# Fitting a minibinder to a DUF3090 domain-containing protein

A phenylalanine projects from a strand of the target, offering an aromatic ring for a binder to close around. The rest of the site consists of neighbouring strands, a helix and several acidic loops. The target is a DUF3090 domain-containing protein from the Terrabacteria group, and the sequence may be just one domain of it.

Target sequence: MASESFDFEEVTRVTAGTIGEPGKRQFYLQLRAAGTLVSLALEKDQLRALTERLQEVFSRVPVPPAGPLPEMALEEPVAAIWRVGFMTLTYSQEEKAFEVSLVELVDEGEEPATGHFQASLPQMQALATHAAGIITAGRPPCPMCGGPIDHDGGVCPRLNGHH

Starting minibinder, 82 residues: KTISLRFDLDNREERRRLPREVTAALREAYRSGDDIRIEISFGGKDHEFDITSEEIKRNRTLVLPVPDDPDLFFMMYFRRDR

All structures and binding outcomes here came from computational prediction, and none was measured.

At the start, the binder's first helix laid L18, P19 and V22 against that phenylalanine, target F86, while its fifth strand ran between the target's strands and helix. Each variant was built on and compared with the best design so far, called the parent.

## 1. V22P, R27S and Y77D

Together, V22P, R27S and Y77D were predicted to be harmful. In the binder's helix, P22 still met target F86, but S27 lost the arginine's hydrogen bond to the backbone of target V106. On the strand, Y77 had rested against target D45, Q46 and A49, whereas aspartate made only glancing contacts, and the binder shifted. Lost contacts or proline strain in the helix could each have contributed.

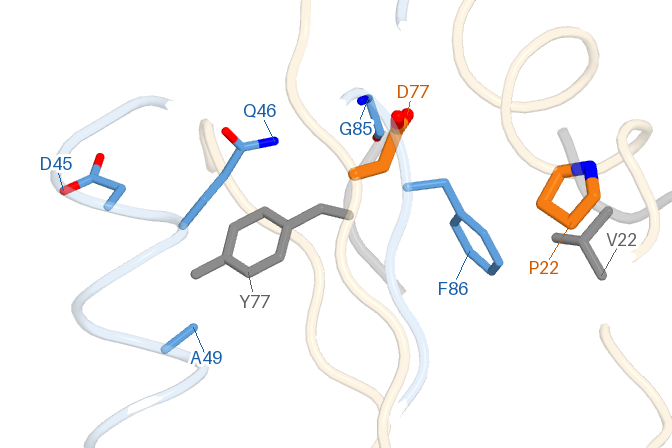
Binder replacements Y77D and V22P with target D45, Q46, A49 and F86, showing old side chains in gray, new ones in orange and target residues in blue. These views use one predicted model apiece and draw its polar contacts as dashes; the text counts only contacts that most of the models share.

## 2. V66A

The loop replacement V66A was predicted to be harmless, with no gain to displace the parent. Valine had leaned on target R53, which the shorter alanine only grazed, and the salt bridge from binder D68 to target R60 also went. Neither contact seems to have mattered much.

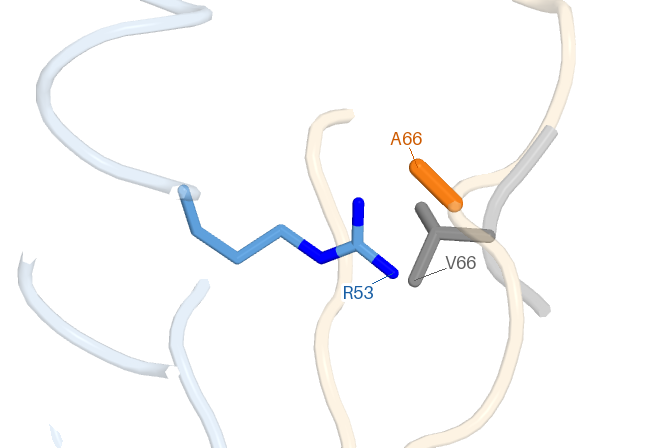
Binder replacement V66A beside target R53.

## 3. R15F and M76E

A variant carrying R15F and M76E was predicted to bind more weakly. Helix position 15 traded a salt bridge with target E99 for contact with target S92. Strand residue M76 had lain against target F86, which glutamate hardly reached, and the binder moved. Removing a charge pair and putting a charge beside an aromatic ring were both plausible costs.

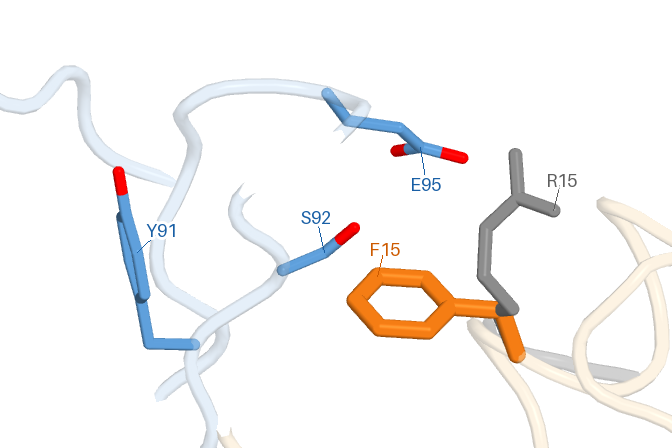
Binder replacement R15F with target Y91, S92 and E95, the old binder overlaid on the new pose.

## 4. P70K and F74W

With P70K and F74W, the binder was predicted to bind more tightly, and this variant became the parent. Loop position 70 gave up its contact with target R60. On the strand, F74 had touched target T88, but tryptophan lay among target A49, L50, R53, M87 and L89, where its broad ring could span helix and strand.

The pose shifted, with binder F73 taking over target T88, and binder W74 and L72 forming backbone hydrogen bonds to target L89 and Y91, respectively. Better burial and strand pairing probably explain the gain, although removing the proline may also have allowed the rearrangement.

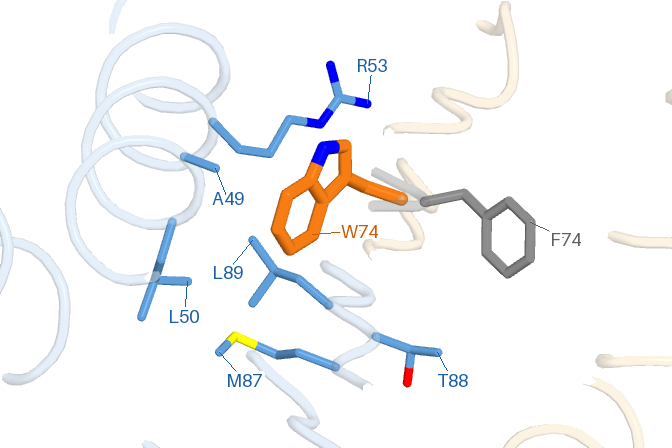
Binder replacement F74W among target A49, L50, R53, M87, T88 and L89.

## 5. R16N, R20H and F73I

The combination of R16N, R20H and F73I was predicted to be harmful. In the binder's helix, N16 kept contact with target H116 but lost salt bridges to target D7 and E99, while H20 exchanged target E111 and T114 for P112. Strand position 73 left target T88 for V57. Poorer charge matching is a reasonable explanation, though the missing aromatic ring may have counted too.

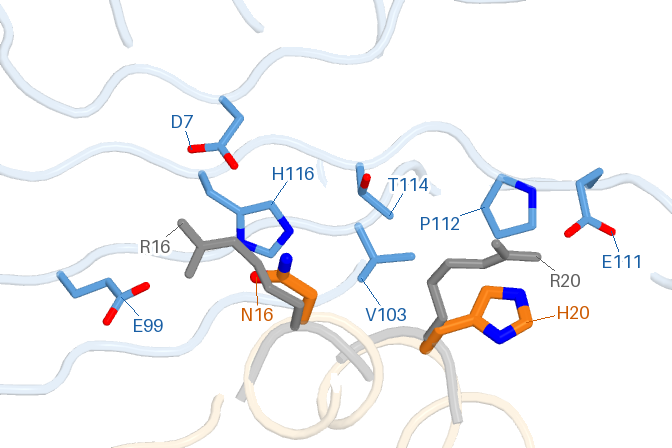
Binder replacements R20H and R16N with target D7, E99, E111, P112 and H116.

## 6. R15W

R15W alone gave a variant predicted to bind far more weakly. Tryptophan rested on target T90 but could not replace the salt bridge from this helix position to target E99. Other contacts rearranged, including the loss of binder W74 from target A49. The arginine's charge and flexible reach apparently suited this acidic spot much better than aromatic bulk.

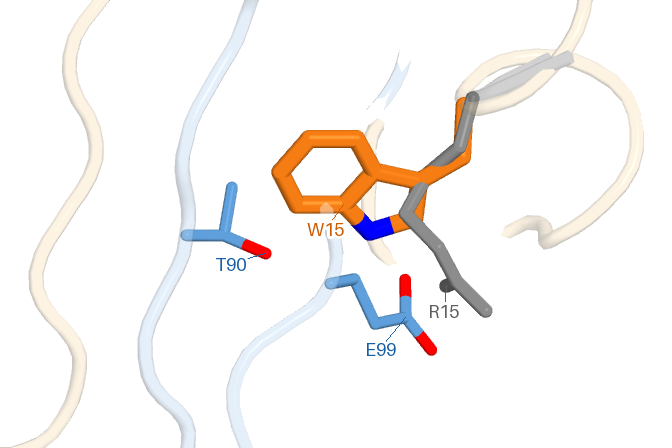
Binder replacement R15W beside target T90 and E99.

## 7. R12T, K70E and Y77F

Weaker binding was predicted for R12T, K70E and Y77F together. Helix position 12 lost its salt bridge to target E9, loop position 70 had no lasting partner either way, and strand position 77 stayed on target F86. The binder shifted, and its R15 switched from target E99 to E94. Making the binder less positive may have unsettled its placement on an acidic surface.

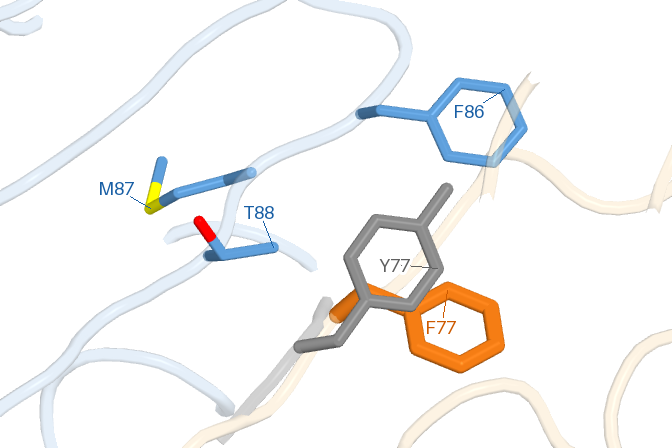
Binder replacement Y77F with target F86, M87 and T88, the old binder overlaid on the new pose.

## 8. L18F, T23P and F78Y

L18F, T23P and F78Y were jointly predicted to be helpful, and all were carried forward. In the binder's helix, F18 kept leucine's contact with target F86 and added T88, while position 23 moved from target V103 to F86. Strand residue Y78 retained its predecessor's contacts and fitted more closely against target G85. Fuller nonpolar enclosure of target F86 is a likely explanation, but no replacement can be credited alone.

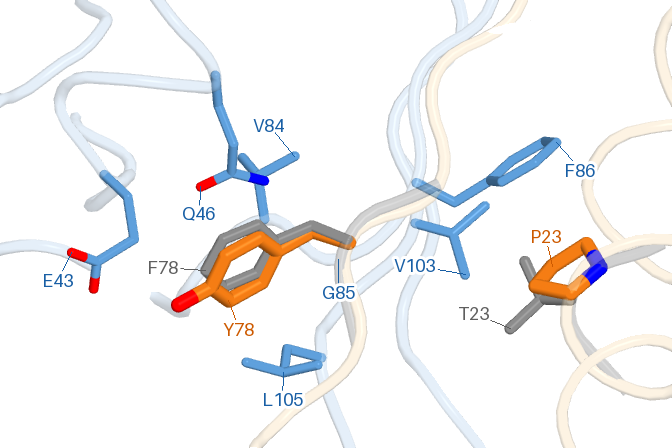
Binder replacements F78Y and T23P with target E43, Q46, G85, F86, V103 and L105.

## 9. D71S and Y77F

The variant with D71S and Y77F was predicted to bind more weakly. Loop position 71 had no consistent target partner before or after, and strand position 77 met target F86 with or without its hydroxyl. The contacts do not explain this result.

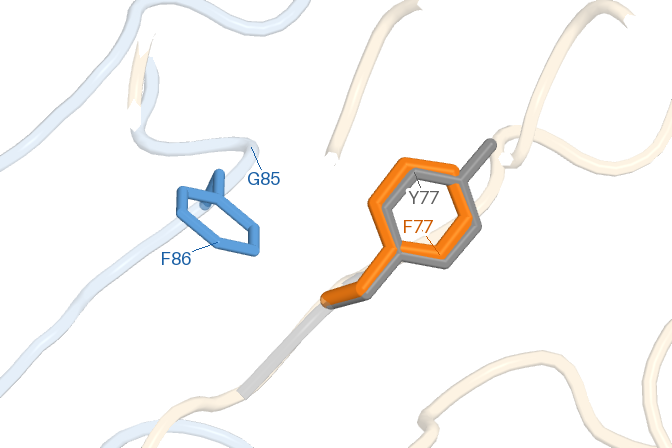
Binder replacement Y77F beside target G85 and F86.

## 10. P65T

P65T, in the binder's fourth strand, was predicted to be helpful and joined the parent. Proline had made no lasting target contact, and threonine only brushed target R53. However, binder L72 gained contacts with target R53 and L89. The benefit may have been indirect, since threonine suits a strand better than proline and could have let the nearby interface settle.

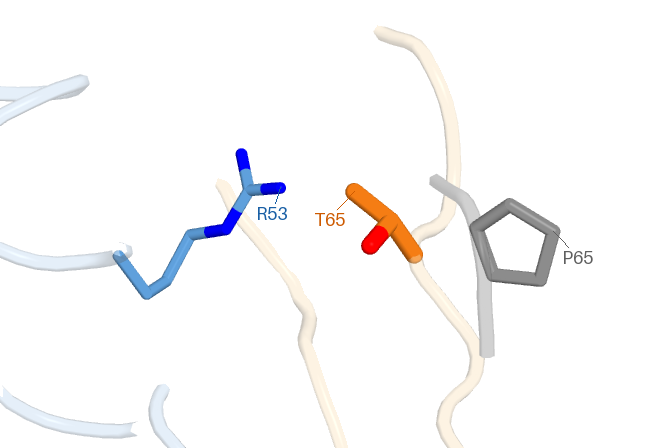
Binder replacement P65T near target R53.

## 11. D69E and Y78M

Predicted binding was about the same with D69E and Y78M, so the parent stayed. Loop position 69 lost only a faint contact with target R60. On the strand, methionine kept target E43 and Q46 and the backbone hydrogen bond to target G85, but let go of L105. The ring seemed dispensable, although a new salt bridge from binder R60 to target E43 may have compensated.

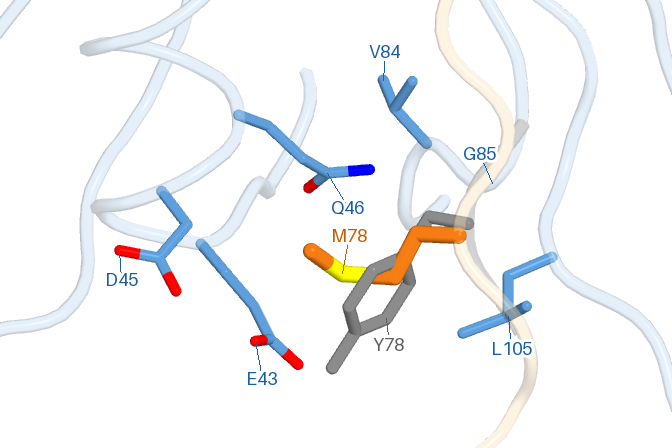
Binder replacement Y78M with target E43, Q46, G85 and L105.

## 12. P19I and Y78F

P19I and Y78F were predicted to be harmless as a pair, and were not kept. In the helix, proline had touched target F86 and S101, whereas isoleucine reached target F86, T88, V103, T114 and H116. Binder F78 preserved the tyrosine's contacts, suggesting little need for the hydroxyl. The wider footprint at position 19 brought no evident net benefit.

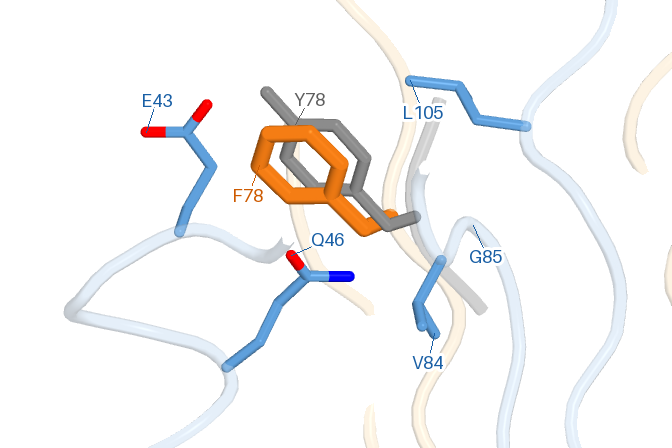
Binder replacement Y78F with target E43, Q46, G85 and L105.

## 13. L72T

L72T left predicted binding essentially unchanged, and the parent retained leucine. The smaller threonine lost target R53 and L89, kept V57 and settled against Y91. Its backbone hydrogen bond to target Y91 survived, so strand pairing may matter more here than side-chain size.

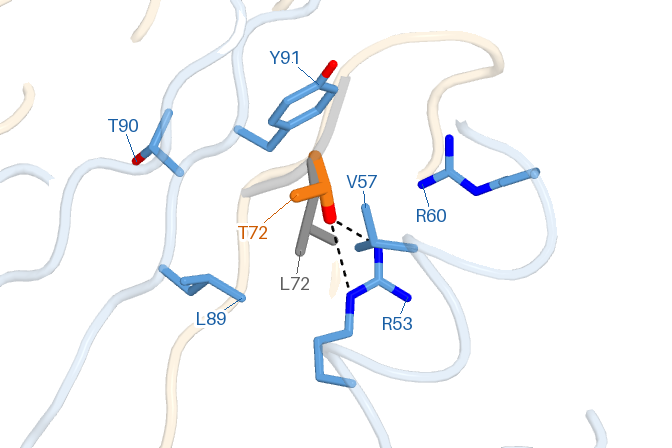
Binder replacement L72T with target R53, V57, L89 and Y91, the old binder overlaid on the new pose.

## 14. D71A and F73N

Combining D71A with F73N was predicted to be harmful. In this parent, loop residue D71 hydrogen-bonded to the backbone of target Q93, which alanine's side chain cannot do. Strand position 73 exchanged ring contact with target T88 for a hydrogen bond and contact with T90. That polar interaction apparently did not repay the combined losses.

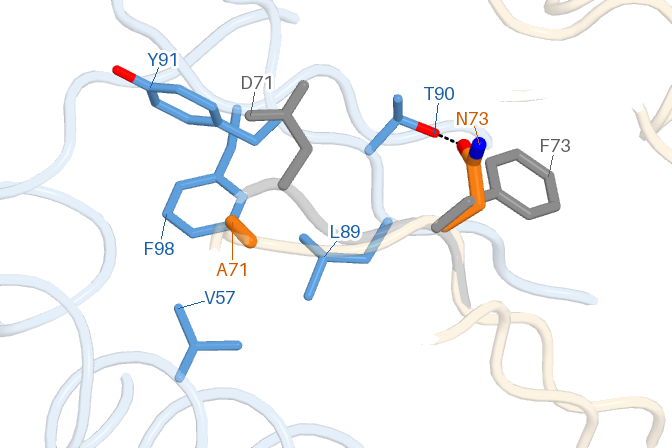
Binder replacements D71A and F73N with target L89, T90 and Y91, the old binder overlaid on the new pose.

## 15. F18Q, P23F and Y77W

With F18Q, P23F and Y77W, the binder was predicted to bind much more weakly. In its helix, Q18 lost target F86 and scarcely reached T88, while F23 spread from target F86 onto G85, V103 and L105. Strand residue W77 remained against target F86. A polar residue at 18 may have opened the nonpolar cluster, or the larger rings may have crowded it.

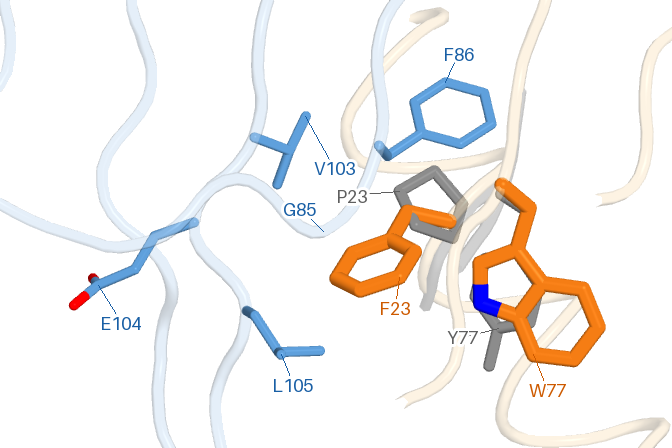
Binder replacements P23F and Y77W with target G85, F86, V103 and L105.

## 16. P19F and R80K

The pair P19F and R80K was predicted to be harmful. Helix position 19 kept target S101 and gained T88 and H116, but left F86. In the loop, lysine preserved arginine's contact with target L105 and salt bridge to D107. That makes the bulky ring at 19 the likelier cause, though it was not tested alone.

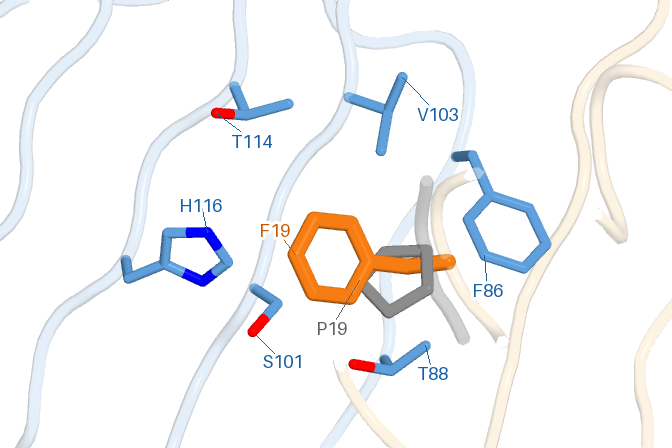
Binder replacement P19F with target F86, T88, S101 and H116.

## 17. R12L, L72Y and W74Q

R12L, L72Y and W74Q produced a variant predicted to bind more weakly. Helix position 12 was peripheral before and after. On the strand, Y72 gave up target R53 and L89 but hydrogen-bonded to target E56. Binder Q74 kept its backbone pairing while losing target A49, L50 and M87. Uncovering that nonpolar patch was probably the main cost.

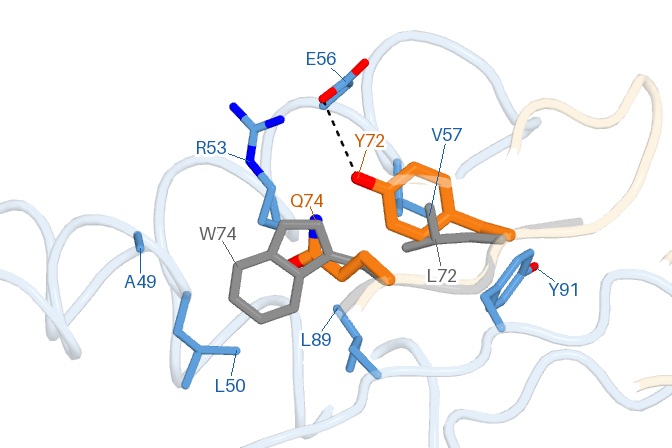
Binder replacements L72Y and W74Q with target A49, L50, R53, E56, L89 and Y91.

## 18. R16H, L72F and F73E

Far weaker binding was predicted for R16H, L72F and F73E. Helix residue H16 stayed against target H116 without the salt bridge to D7. On the strand, F72 added side-chain contacts with target Y91 and F98, while E73 left target T88 to hydrogen-bond with T90. Losing a positive charge and replacing a ring with an acid plausibly outweighed any added packing.

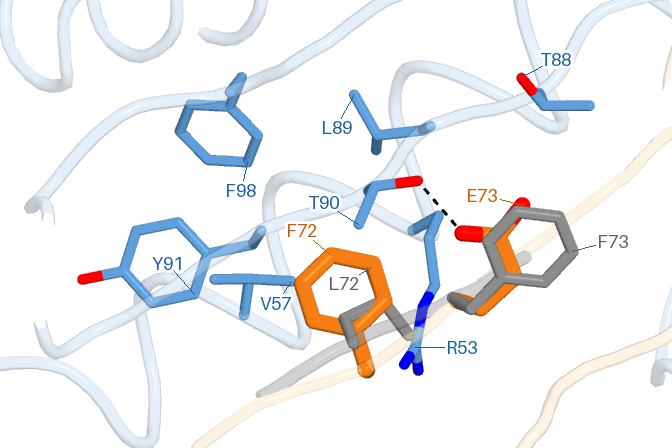
Binder replacements L72F and F73E with target R53, V57, T88, T90, Y91 and F98.

## What the predictions favor

The best design was variant 10, which carried L18F, T23P, P65T, P70K, F74W and F78Y. It was predicted to bind far more tightly than the start, with a confidently modelled interface.

Final sequence: KTISLRFDLDNREERRRFPREVPAALREAYRSGDDIRIEISFGGKDHEFDITSEEIKRNRTLVLTVPDDKDLFWMMYYRRDR

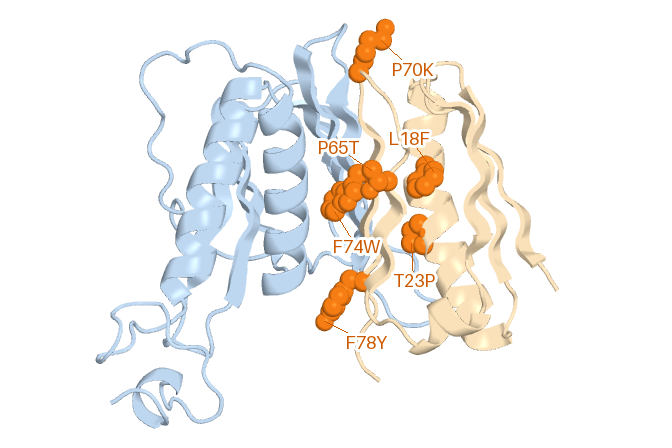
The final complex, with the target in pale blue, the binder in pale orange and side chains that differ from the start as orange spheres.

The predictions favor a binder strand that pairs with the target's, through backbone hydrogen bonds from binder positions 72, 74, 76 and 78 to target Y91, L89, M87 and G85. Large nonpolar side chains, W74 and M76, fill the space toward the target's helix. Position 72 tolerated threonine, and 78 accepted methionine or phenylalanine in combined variants. Behind this strand, threonine was preferred to proline at 65.

They also favor a nonpolar enclosure for target F86, built from binder F18, P19, V22, P23, M75 and Y77, with binder F73 covering target T88. Around it, positive side chains should meet the target's acids: binder R15 with target E99, which has the most direct support, and binder R16, R31 and R80 with target D7, E108 and D107.

The changes to avoid, on these predictions, are removing the arginines at binder 15 and 16, putting polar residues at 18, 73, 74 or 76, and adding large rings at 19 or 23. Every variant that replaced binder F73 or Y77 also fared worse. Apart from R15W, these warnings rest on combined replacements, so the share of each position remains uncertain.